# A minibinder against a Bacteroidota Smr domain

The binder covered a surface of the target, an Smr domain-containing protein from Bacteroidota, made up of a strand, neighbouring helices and a few loops. This surface was rich in arginine and lysine, interspersed with nonpolar side chains.

Target sequence: MDRDINTTQRWQEIDVGHLGLRSKEVAHELEMRLAELRAQKKRLVFVIHGYGSSGVGGVTKSAVLAACRSMQKVGKIRLWISVDRLGPGTDLGRSLAAKYPFLKRSSHWNSGNEGASLIEL

Starting binder, 92 residues: MSMKELVKEAFKRIKKEPKNYDPESGQFAILVQKGDIVFVAMVQDGEIVNVFVGKADPDDDIDDEEFEELQEKYKEEAEEFAKDVKEVLKEQ

Predicted starting complex, target first:
Amino acid sequence: MDRDINTTQRWQEIDVGHLGLRSKEVAHELEMRLAELRAQKKRLVFVIHGYGSSGVGGVTKSAVLAACRSMQKVGKIRLWISVDRLGPGTDLGRSLAAKYPFLKRSSHWNSGNEGASLIEL
Amino acid sequence: MSMKELVKEAFKRIKKEPKNYDPESGQFAILVQKGDIVFVAMVQDGEIVNVFVGKADPDDDIDDEEFEELQEKYKEEAEEFAKDVKEVLKEQ
Repeated sequence: MDRDINTTQRWQEIDVGHLGLRSKEVAHELEMRLAELRAQKKRLVFVIHGYGSSGVGGVTKSAVLAACRSMQKVGKIRLWISVDRLGPGTDLGRSLAAKYPFLKRSSHWNSGNEGASLIEL
Repeated sequence: MSMKELVKEAFKRIKKEPKNYDPESGQFAILVQKGDIVFVAMVQDGEIVNVFVGKADPDDDIDDEEFEELQEKYKEEAEEFAKDVKEVLKEQ
């Protein structure tokens, strides 16, 4: 039985955390990649950015979150959530699972990962 | 219990559990379950950014066509839910 037959096809992953990009370049790269995925009719994207309050991961995460806020205001994405909220213990996680039940089979589900965000296009 | 009362109870649950609020994005979700369905409002910075109807305990598959049929079937009640969420948000 192919338990994971459609998981990678139902969401995409973008890693912007190890490219050596500055904050401005991170936001631009993310926006370009999301525009391509939107044109392909993709719905869900995990963005790997890293974490930390003051390190490279923290700067990259802040750039991703600021870009998401900006993109949502102009309608380029519907929403985003930190993956550490993506689980059965939060209303945000349960809300997304009510629409996309297959998210519960992702390795990101209930992972507590502060270094990734989920974006709904 | 009325839709507005259910929404108020959902807000009380959010306030009791800090995990239900994402301080970095300013986002939280309000869920109201009625039988086999759930009404969901995604809120950011005090504004509703998404409202939809889902299944309360879904099987693995809810395709786009089934999801859209669910939105249409409960359209009027979802509009009432959204109005009640807006009213409760103003009271906060």

All structures and outcomes were computed, and none was measured in an assay. Each trial made substitutions in the reference, the best binder up to that point, and was compared with it.

## The interface rim and the central strands

Trial 1 combined p.Asp45Asn, p.Asp59Asn and p.Phe67His, and in their presence predicted binding appeared diminished. Neutralizing binder loop residue 45 removed its salt bridge to target Arg69. Residue 59 remained peripheral, and histidine in the second helix still packed against target Lys99. Removing two negative charges may have been unfavorable opposite this basic surface, but no single cause was isolated.

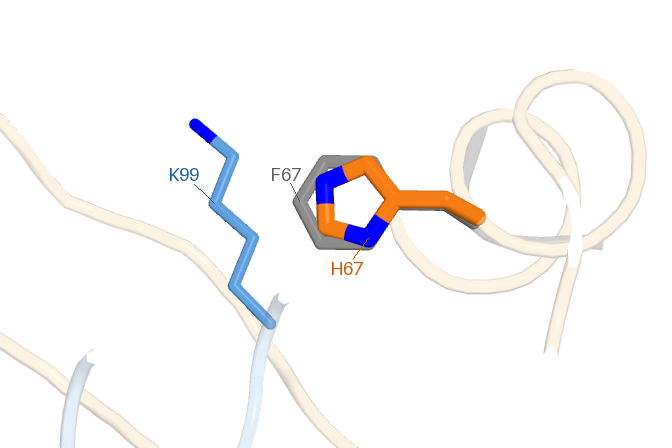
p.Phe67His beside target Lys99, with the old side chain in gray, the new one in orange and the target in blue. The close-ups each come from a single predicted structure, whose polar contacts are dashed; some don't hold up in repeat predictions, and the text doesn't count them.

After p.Leu31Asn and p.Gly54Val in trial 2, the binder was predicted to hold the target more loosely than the reference did. In the first strand, leucine had rested against target Asp91 and Arg94, whereas asparagine hydrogen-bonded to target Ser95. Valine in the third strand added packing on target Ala98. The new contacts possibly failed to repay the loss of leucine's nonpolar surface.

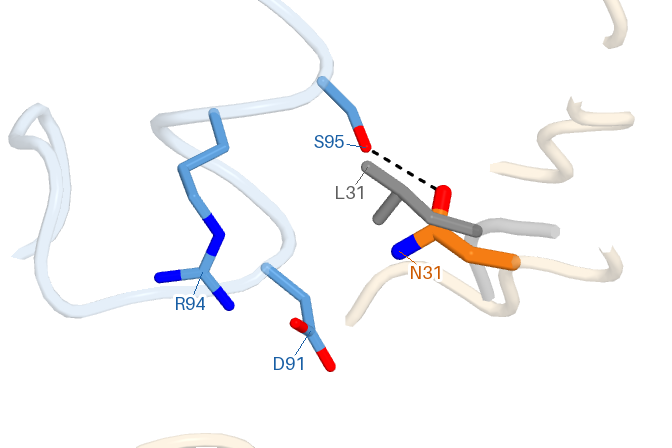
p.Leu31Asn with target Asp91, Arg94 and Ser95.

Given p.Glu79Lys in trial 3, the binder was expected to bind better, and this variant became the reference. Neither side chain at this position in the second helix made a steady target contact. Elsewhere, binder Asp61 and Asp64 gained salt bridges to target Lys104 and Arg10, respectively, while other contacts disappeared. The effect was presumably indirect.

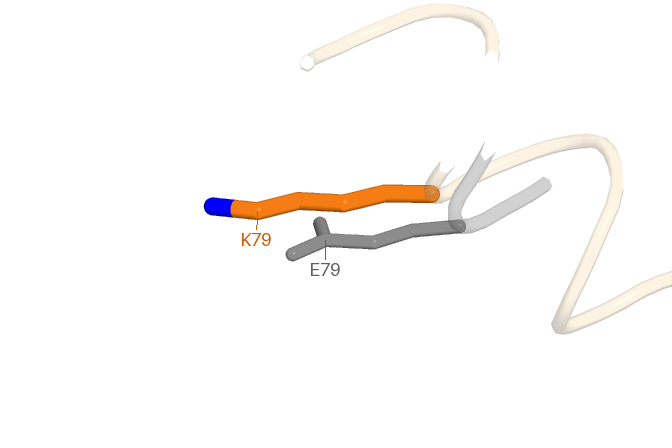
p.Glu79Lys, with no target residue close enough to be drawn.

Where p.Leu31Phe and p.Pro58Ser were made, in trial 4, predicted affinity was preserved. Phenylalanine kept the packing on target Asp91 and extended it to Arg94 and Ser95, suggesting room for a larger nonpolar group. Loop residue 58 retained its hydrogen bond to target Lys104, which used the binder's backbone. The reference was kept.

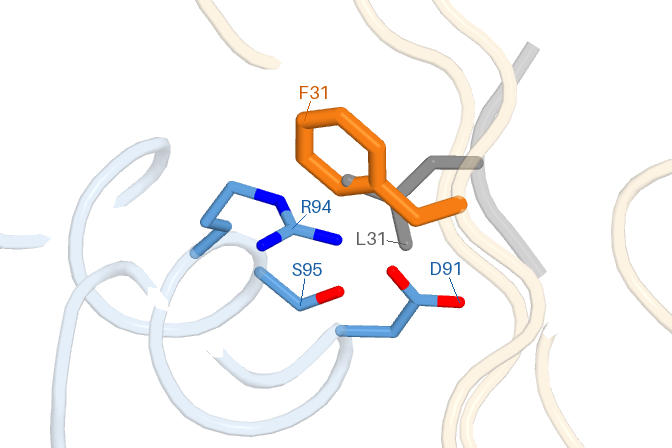
p.Leu31Phe with target Asp91, Arg94 and Ser95.

In the presence of p.Pro23Asp and p.Gly54Val, in trial 5, modelled binding appeared unaffected, and neither was retained. Loop residue 23 only grazed target Arg85 before and after, and valine again reached target Ala98. This apparent tolerance of valine pointed to position 31 as the likelier liability in trial 2.

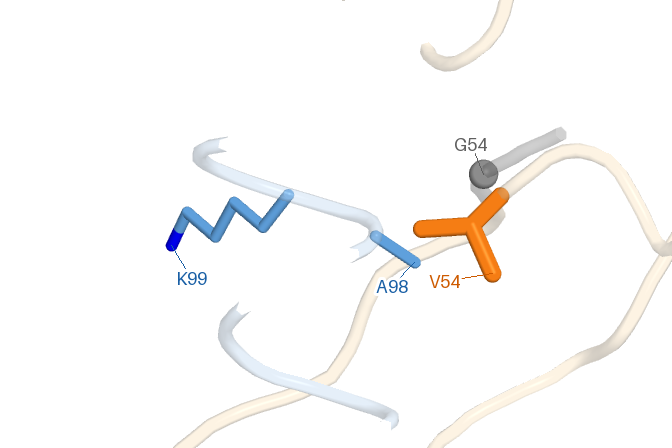
p.Gly54Val with target Ala98 and Lys99.

## Side chains around the binder's sheet

After p.Gln44Ile and p.Phe67Glu in trial 6, the binder's predicted hold was looser than that of the reference. In the second strand, isoleucine kept glutamine's contact with target Gln72 but lost that with Trp80. Glutamate at position 67 abandoned target Lys99 despite their opposite charges. Either loss of packing could have contributed.

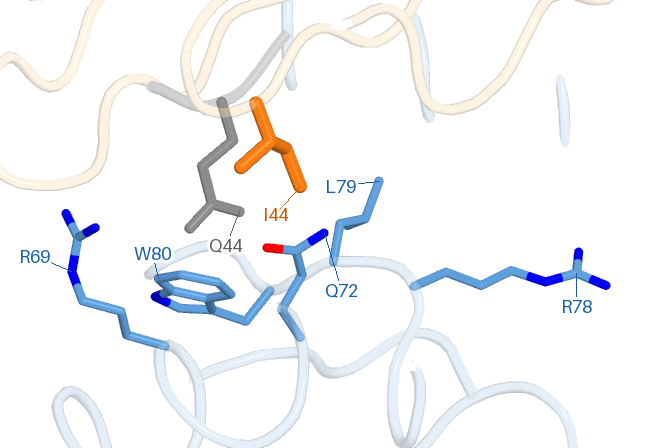
p.Gln44Ile with target Arg69, Gln72, Arg78, Leu79 and Trp80.

With p.Lys8Arg and p.Asn50Gln, in trial 7, the binder was expected to bind better, and both were carried forward. Residue 8, in the first helix, made no lasting target contact in either form. In the third strand, Asn50 had lain against target Arg78, whereas glutamine hydrogen-bonded to target Lys99 and Glu120. An extra methylene plausibly brought the amide, both a donor and an acceptor, within reach of these partners.

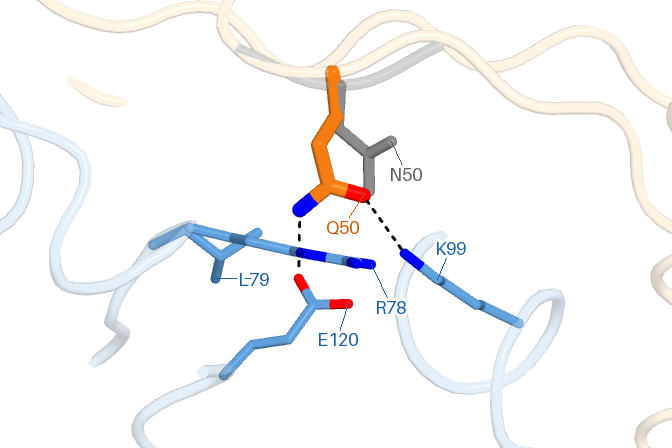
p.Asn50Gln with target Arg78, Leu79, Lys99 and Glu120.

Where trial 8 introduced p.Leu31Gln, p.Asp59Leu and p.Ile62Met, computed affinity slipped. Glutamine traded packing on target Asp91 for contacts with Arg94 and Ser95, including a hydrogen bond to the serine. Loop residue 59 lost a faint contact with target Lys104, and Met62 only brushed the target. As in trial 2, an amide at position 31 accompanied a decline, although the loop substitutions may have shared responsibility.

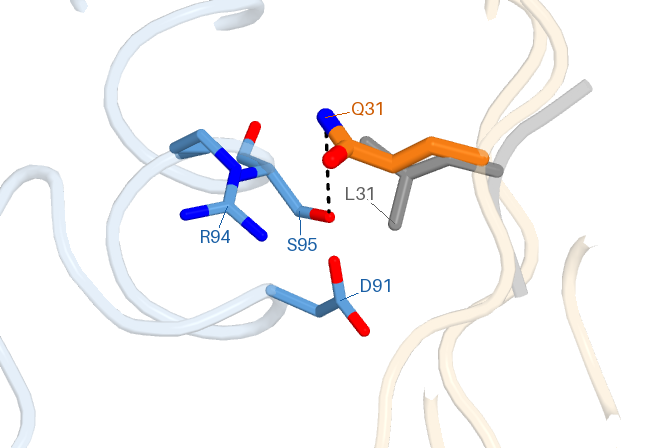
p.Leu31Gln with target Asp91, Arg94 and Ser95.

## The loop after the first helix and its surroundings

In the presence of p.Lys12Glu, p.Gly26Tyr and p.Phe28His, in trial 9, predicted binding appeared enhanced, and all three entered the reference. Tyrosine in the loop packed against target Arg69, which glycine had scarcely reached; aromatic rings often lie well against arginine. Helix residue 12 had no steady contact, and strand residue 28 remained marginal to target Leu92. Binder Asp22 also exchanged its salt bridge to target Arg85 for a hydrogen bond to the target Ser82 backbone. The gain could not be assigned to one substitution.

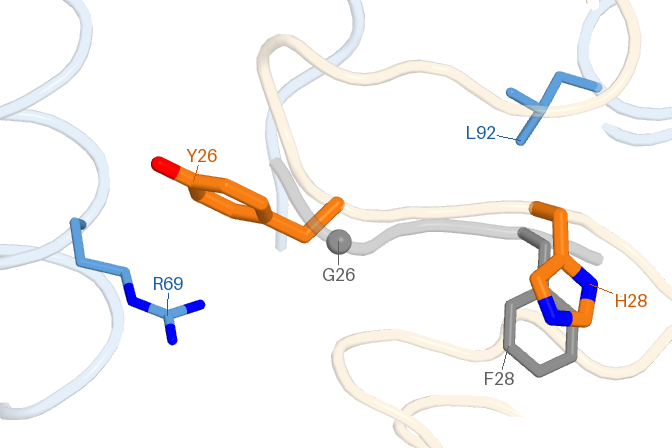
p.Gly26Tyr and p.Phe28His with target Arg69 and Leu92.

After p.Asp22Asn, p.Gln44Lys and p.Gln50Asn in trial 10, the binder was predicted to hold on far more loosely than the reference. Asn22 bonded to the target Trp80 backbone in place of Ser82 and stopped packing on target Arg85, while binder Glu24 lost its salt bridge to target Lys61. Lys44 still bonded to target Gln72. Shortening residue 50 removed the bonds to target Lys99 and Glu120, so two separate polar networks had been disturbed, which may explain the size of the drop.

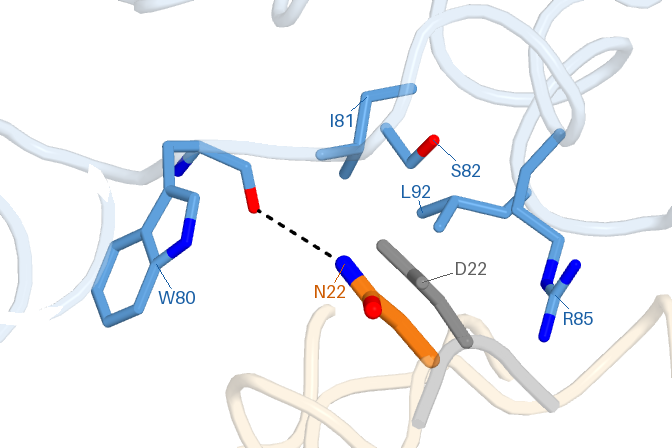
p.Asp22Asn with target Trp80, Ile81, Ser82, Arg85 and Leu92.

Given p.Ser25Thr and p.Ala29Pro in trial 11, the binder was expected to bind worse. Threonine lost serine's hydrogen bond to the target Trp80 backbone and leaned on target Arg69 instead. Proline kept alanine's contacts with target Asp91 and Leu92, but it lacks a backbone NH and usually suits strands poorly. Binder Lys19 and Asn20 also lost hydrogen bonds, suggesting a displaced loop.

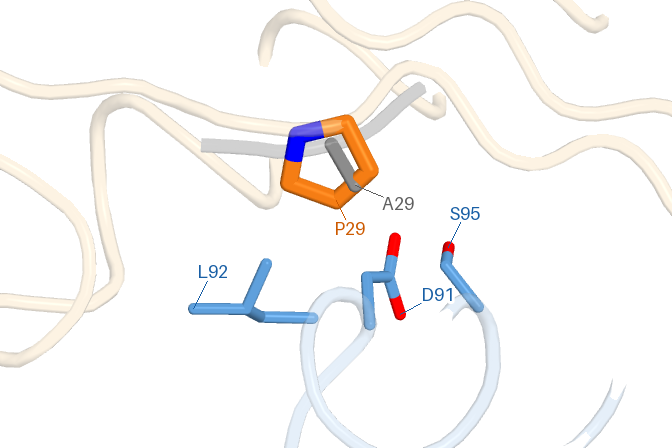
p.Ala29Pro with target Asp91, Leu92 and Ser95.

## The acidic loop and the face opposite target Ser95

Where p.Asp61Glu and p.Asp63Phe were made, in trial 12, predicted affinity held steady, and the reference stood. Both loop aspartates had been only marginally in contact. The longer Glu61 formed a salt bridge to target Arg10, and Phe63 found no stable partner. An exposed ion pair at the rim may have been worth little.

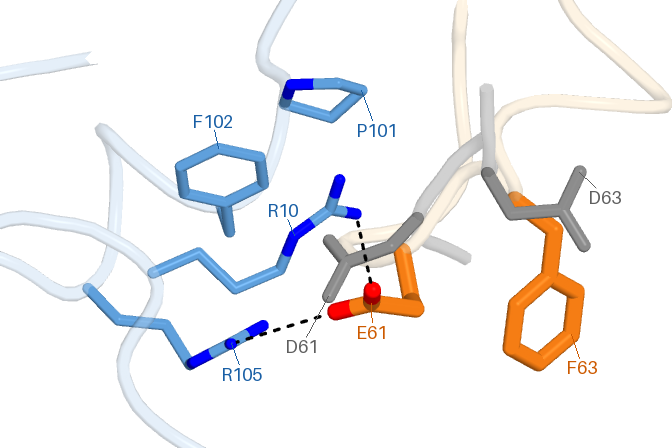
p.Asp61Glu and p.Asp63Phe with target Arg10, Pro101, Phe102 and Arg105.

In the presence of p.Val40Ser, in trial 13, computed binding appeared unaffected, so valine was kept. This second-strand residue switched from packing against target Ser95 to hydrogen-bonding with it. The two interactions seemed interchangeable opposite a small hydroxyl side chain.

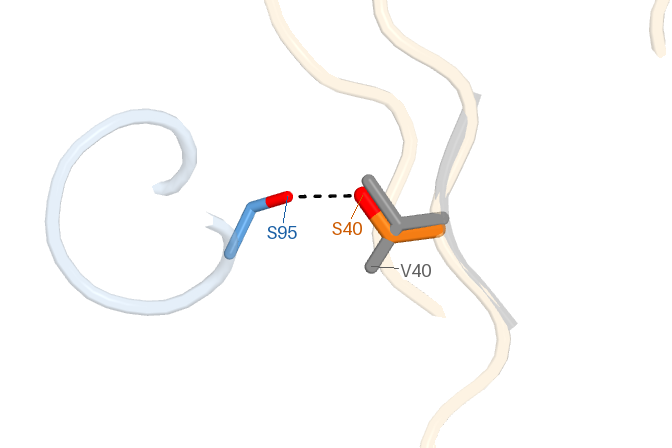
p.Val40Ser with target Ser95.

After p.Tyr21Gln and p.Ala29Asn in trial 14, the modelled hold was far looser than the reference's. The binder shifted on the target. Residue 21 lost its backbone hydrogen bond to target Arg85 and bonded to target Lys61 and Asp84 instead, while binder Lys19 lost several contacts. Asn29 left target Asp91, stayed on Leu92 and bonded to Ser95. Alanine's site may have been too tight for asparagine, although losing the tyrosine could also have moved the binder.

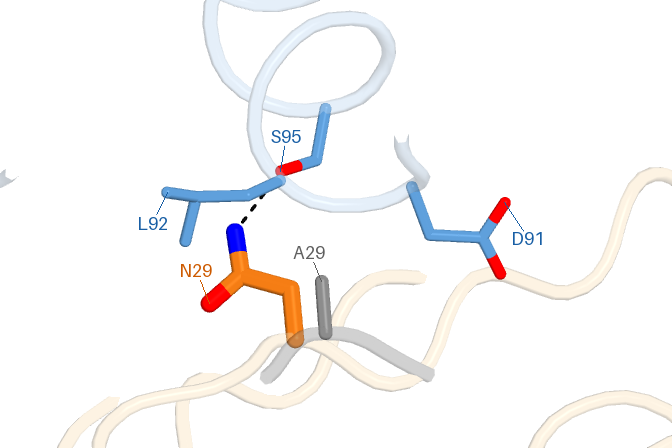
p.Ala29Asn with target Asp91, Leu92 and Ser95.

With p.Asp64Trp, in trial 15, the binder was expected to bind no differently, and the substitution was not kept. This residue of the second helix gave up a salt bridge to target Arg10 and packed against target Arg43, Lys99 and Tyr100. Binder Asp61 took over the salt bridge, perhaps cushioning the exchange.

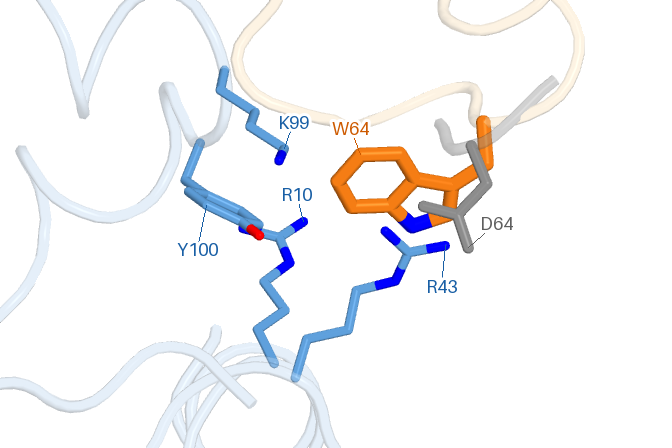
p.Asp64Trp with target Arg10, Arg43, Lys99 and Tyr100.

## The flanks of the contact surface

Where trial 16 combined p.Tyr26Leu, p.Asp45Glu and p.Phe52Tyr, predicted affinity was maintained, leaving the reference unchanged. Loop residues 26 and 45 both lost contact with target Arg69. In the third strand, Tyr52 kept the packing on target Lys99 and added a hydrogen bond to the target Ser95 backbone. Either that bond compensated, or the Arg69 contacts mattered less than trials 1 and 9 might have suggested.

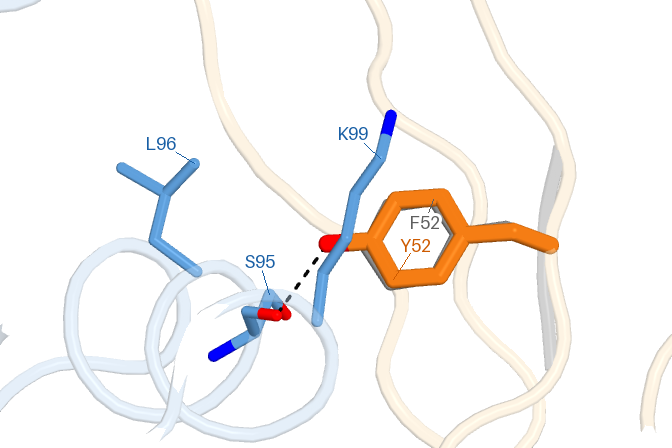
p.Phe52Tyr with target Ser95, Leu96 and Lys99.

In the presence of p.Glu24Val and p.Gly54Met, in trial 17, modelled binding appeared diminished. Loop residue Glu24 had formed a salt bridge to target Lys61, bonded through its backbone to Trp80, and packed on Leu65 and Ser82. Valine kept only the Leu65 contact. Methionine lay against target Ala98, much as valine had without penalty in trial 5, making the lost glutamate the likelier cause.

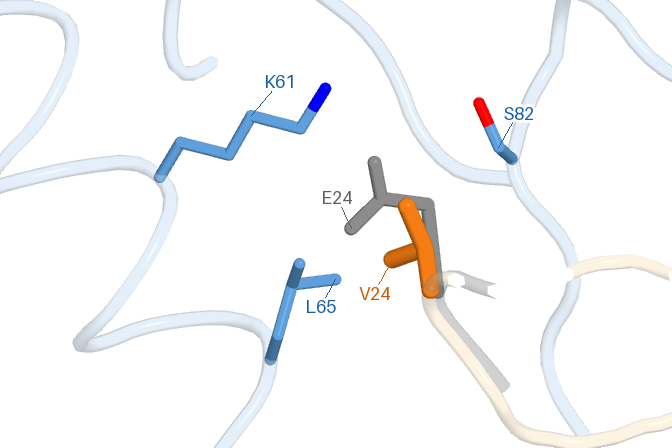
p.Glu24Val with target Lys61, Leu65 and Ser82.

After p.Val38Phe in trial 18, the binder was predicted to hold on about as tightly as the reference, which was retained. Valine in the second strand had scarcely reached target Ala98, whereas phenylalanine packed against target Arg94 and Ala98. The contacts did not explain why this added packing brought no gain.

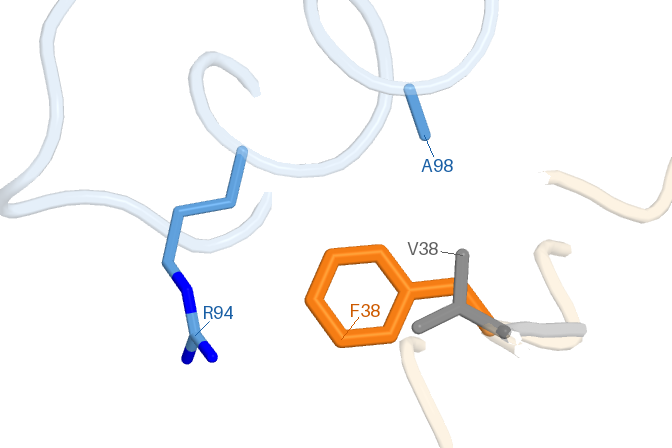
p.Val38Phe with target Arg94 and Ala98.

## The resulting interface

The best design was the trial 9 variant, carrying p.Lys8Arg, p.Lys12Glu, p.Gly26Tyr, p.Phe28His, p.Asn50Gln and p.Glu79Lys. It was predicted to bind far better than the starting design, and its interface was modelled with confidence.

Final sequence: MSMKELVREAFERIKKEPKNYDPESYQHAILVQKGDIVFVAMVQDGEIVQVFVGKADPDDDIDDEEFEELQEKYKEEAKEFAKDVKEVLKEQ

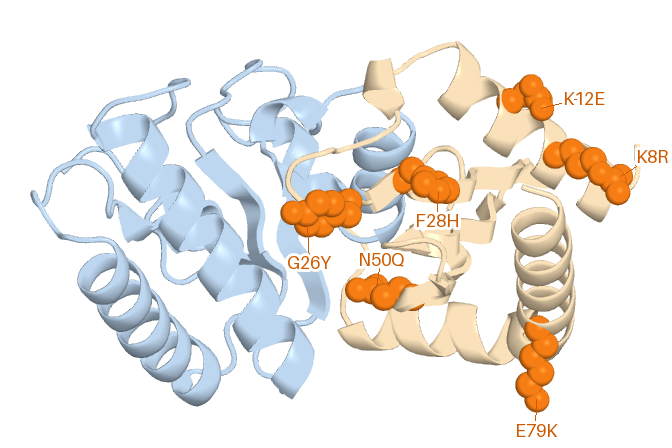
The final complex, with the target in pale blue, the binder in pale orange and side chains differing from the start as orange spheres.

The predictions favored a binder whose residues 19 to 27 formed a hydrogen-bond network with target Trp80, Ser82, Arg85, Gly89 and Asp91. Within it, they favored keeping Tyr21, Asp22, a small hydroxyl at 25 and a glutamate at 24 facing target Lys61. Opposite the target helix spanning Asp91 to Lys99, they favored alanine at binder position 29, leucine or phenylalanine at 31, glutamine at 50 to reach target Lys99 and Glu120, and aromatic rings at 52 and 67. Most of these preferences were inferred from combined substitutions.

Variants that disturbed the loop network, replaced Ala29, put an amide at 31 or shortened Gln50 all had weaker predicted binding, marking these as changes to avoid. Binder positions 38, 40 and 64 tolerated the alternatives tried, but neither added bulk nor a new hydrogen bond there raised predicted affinity.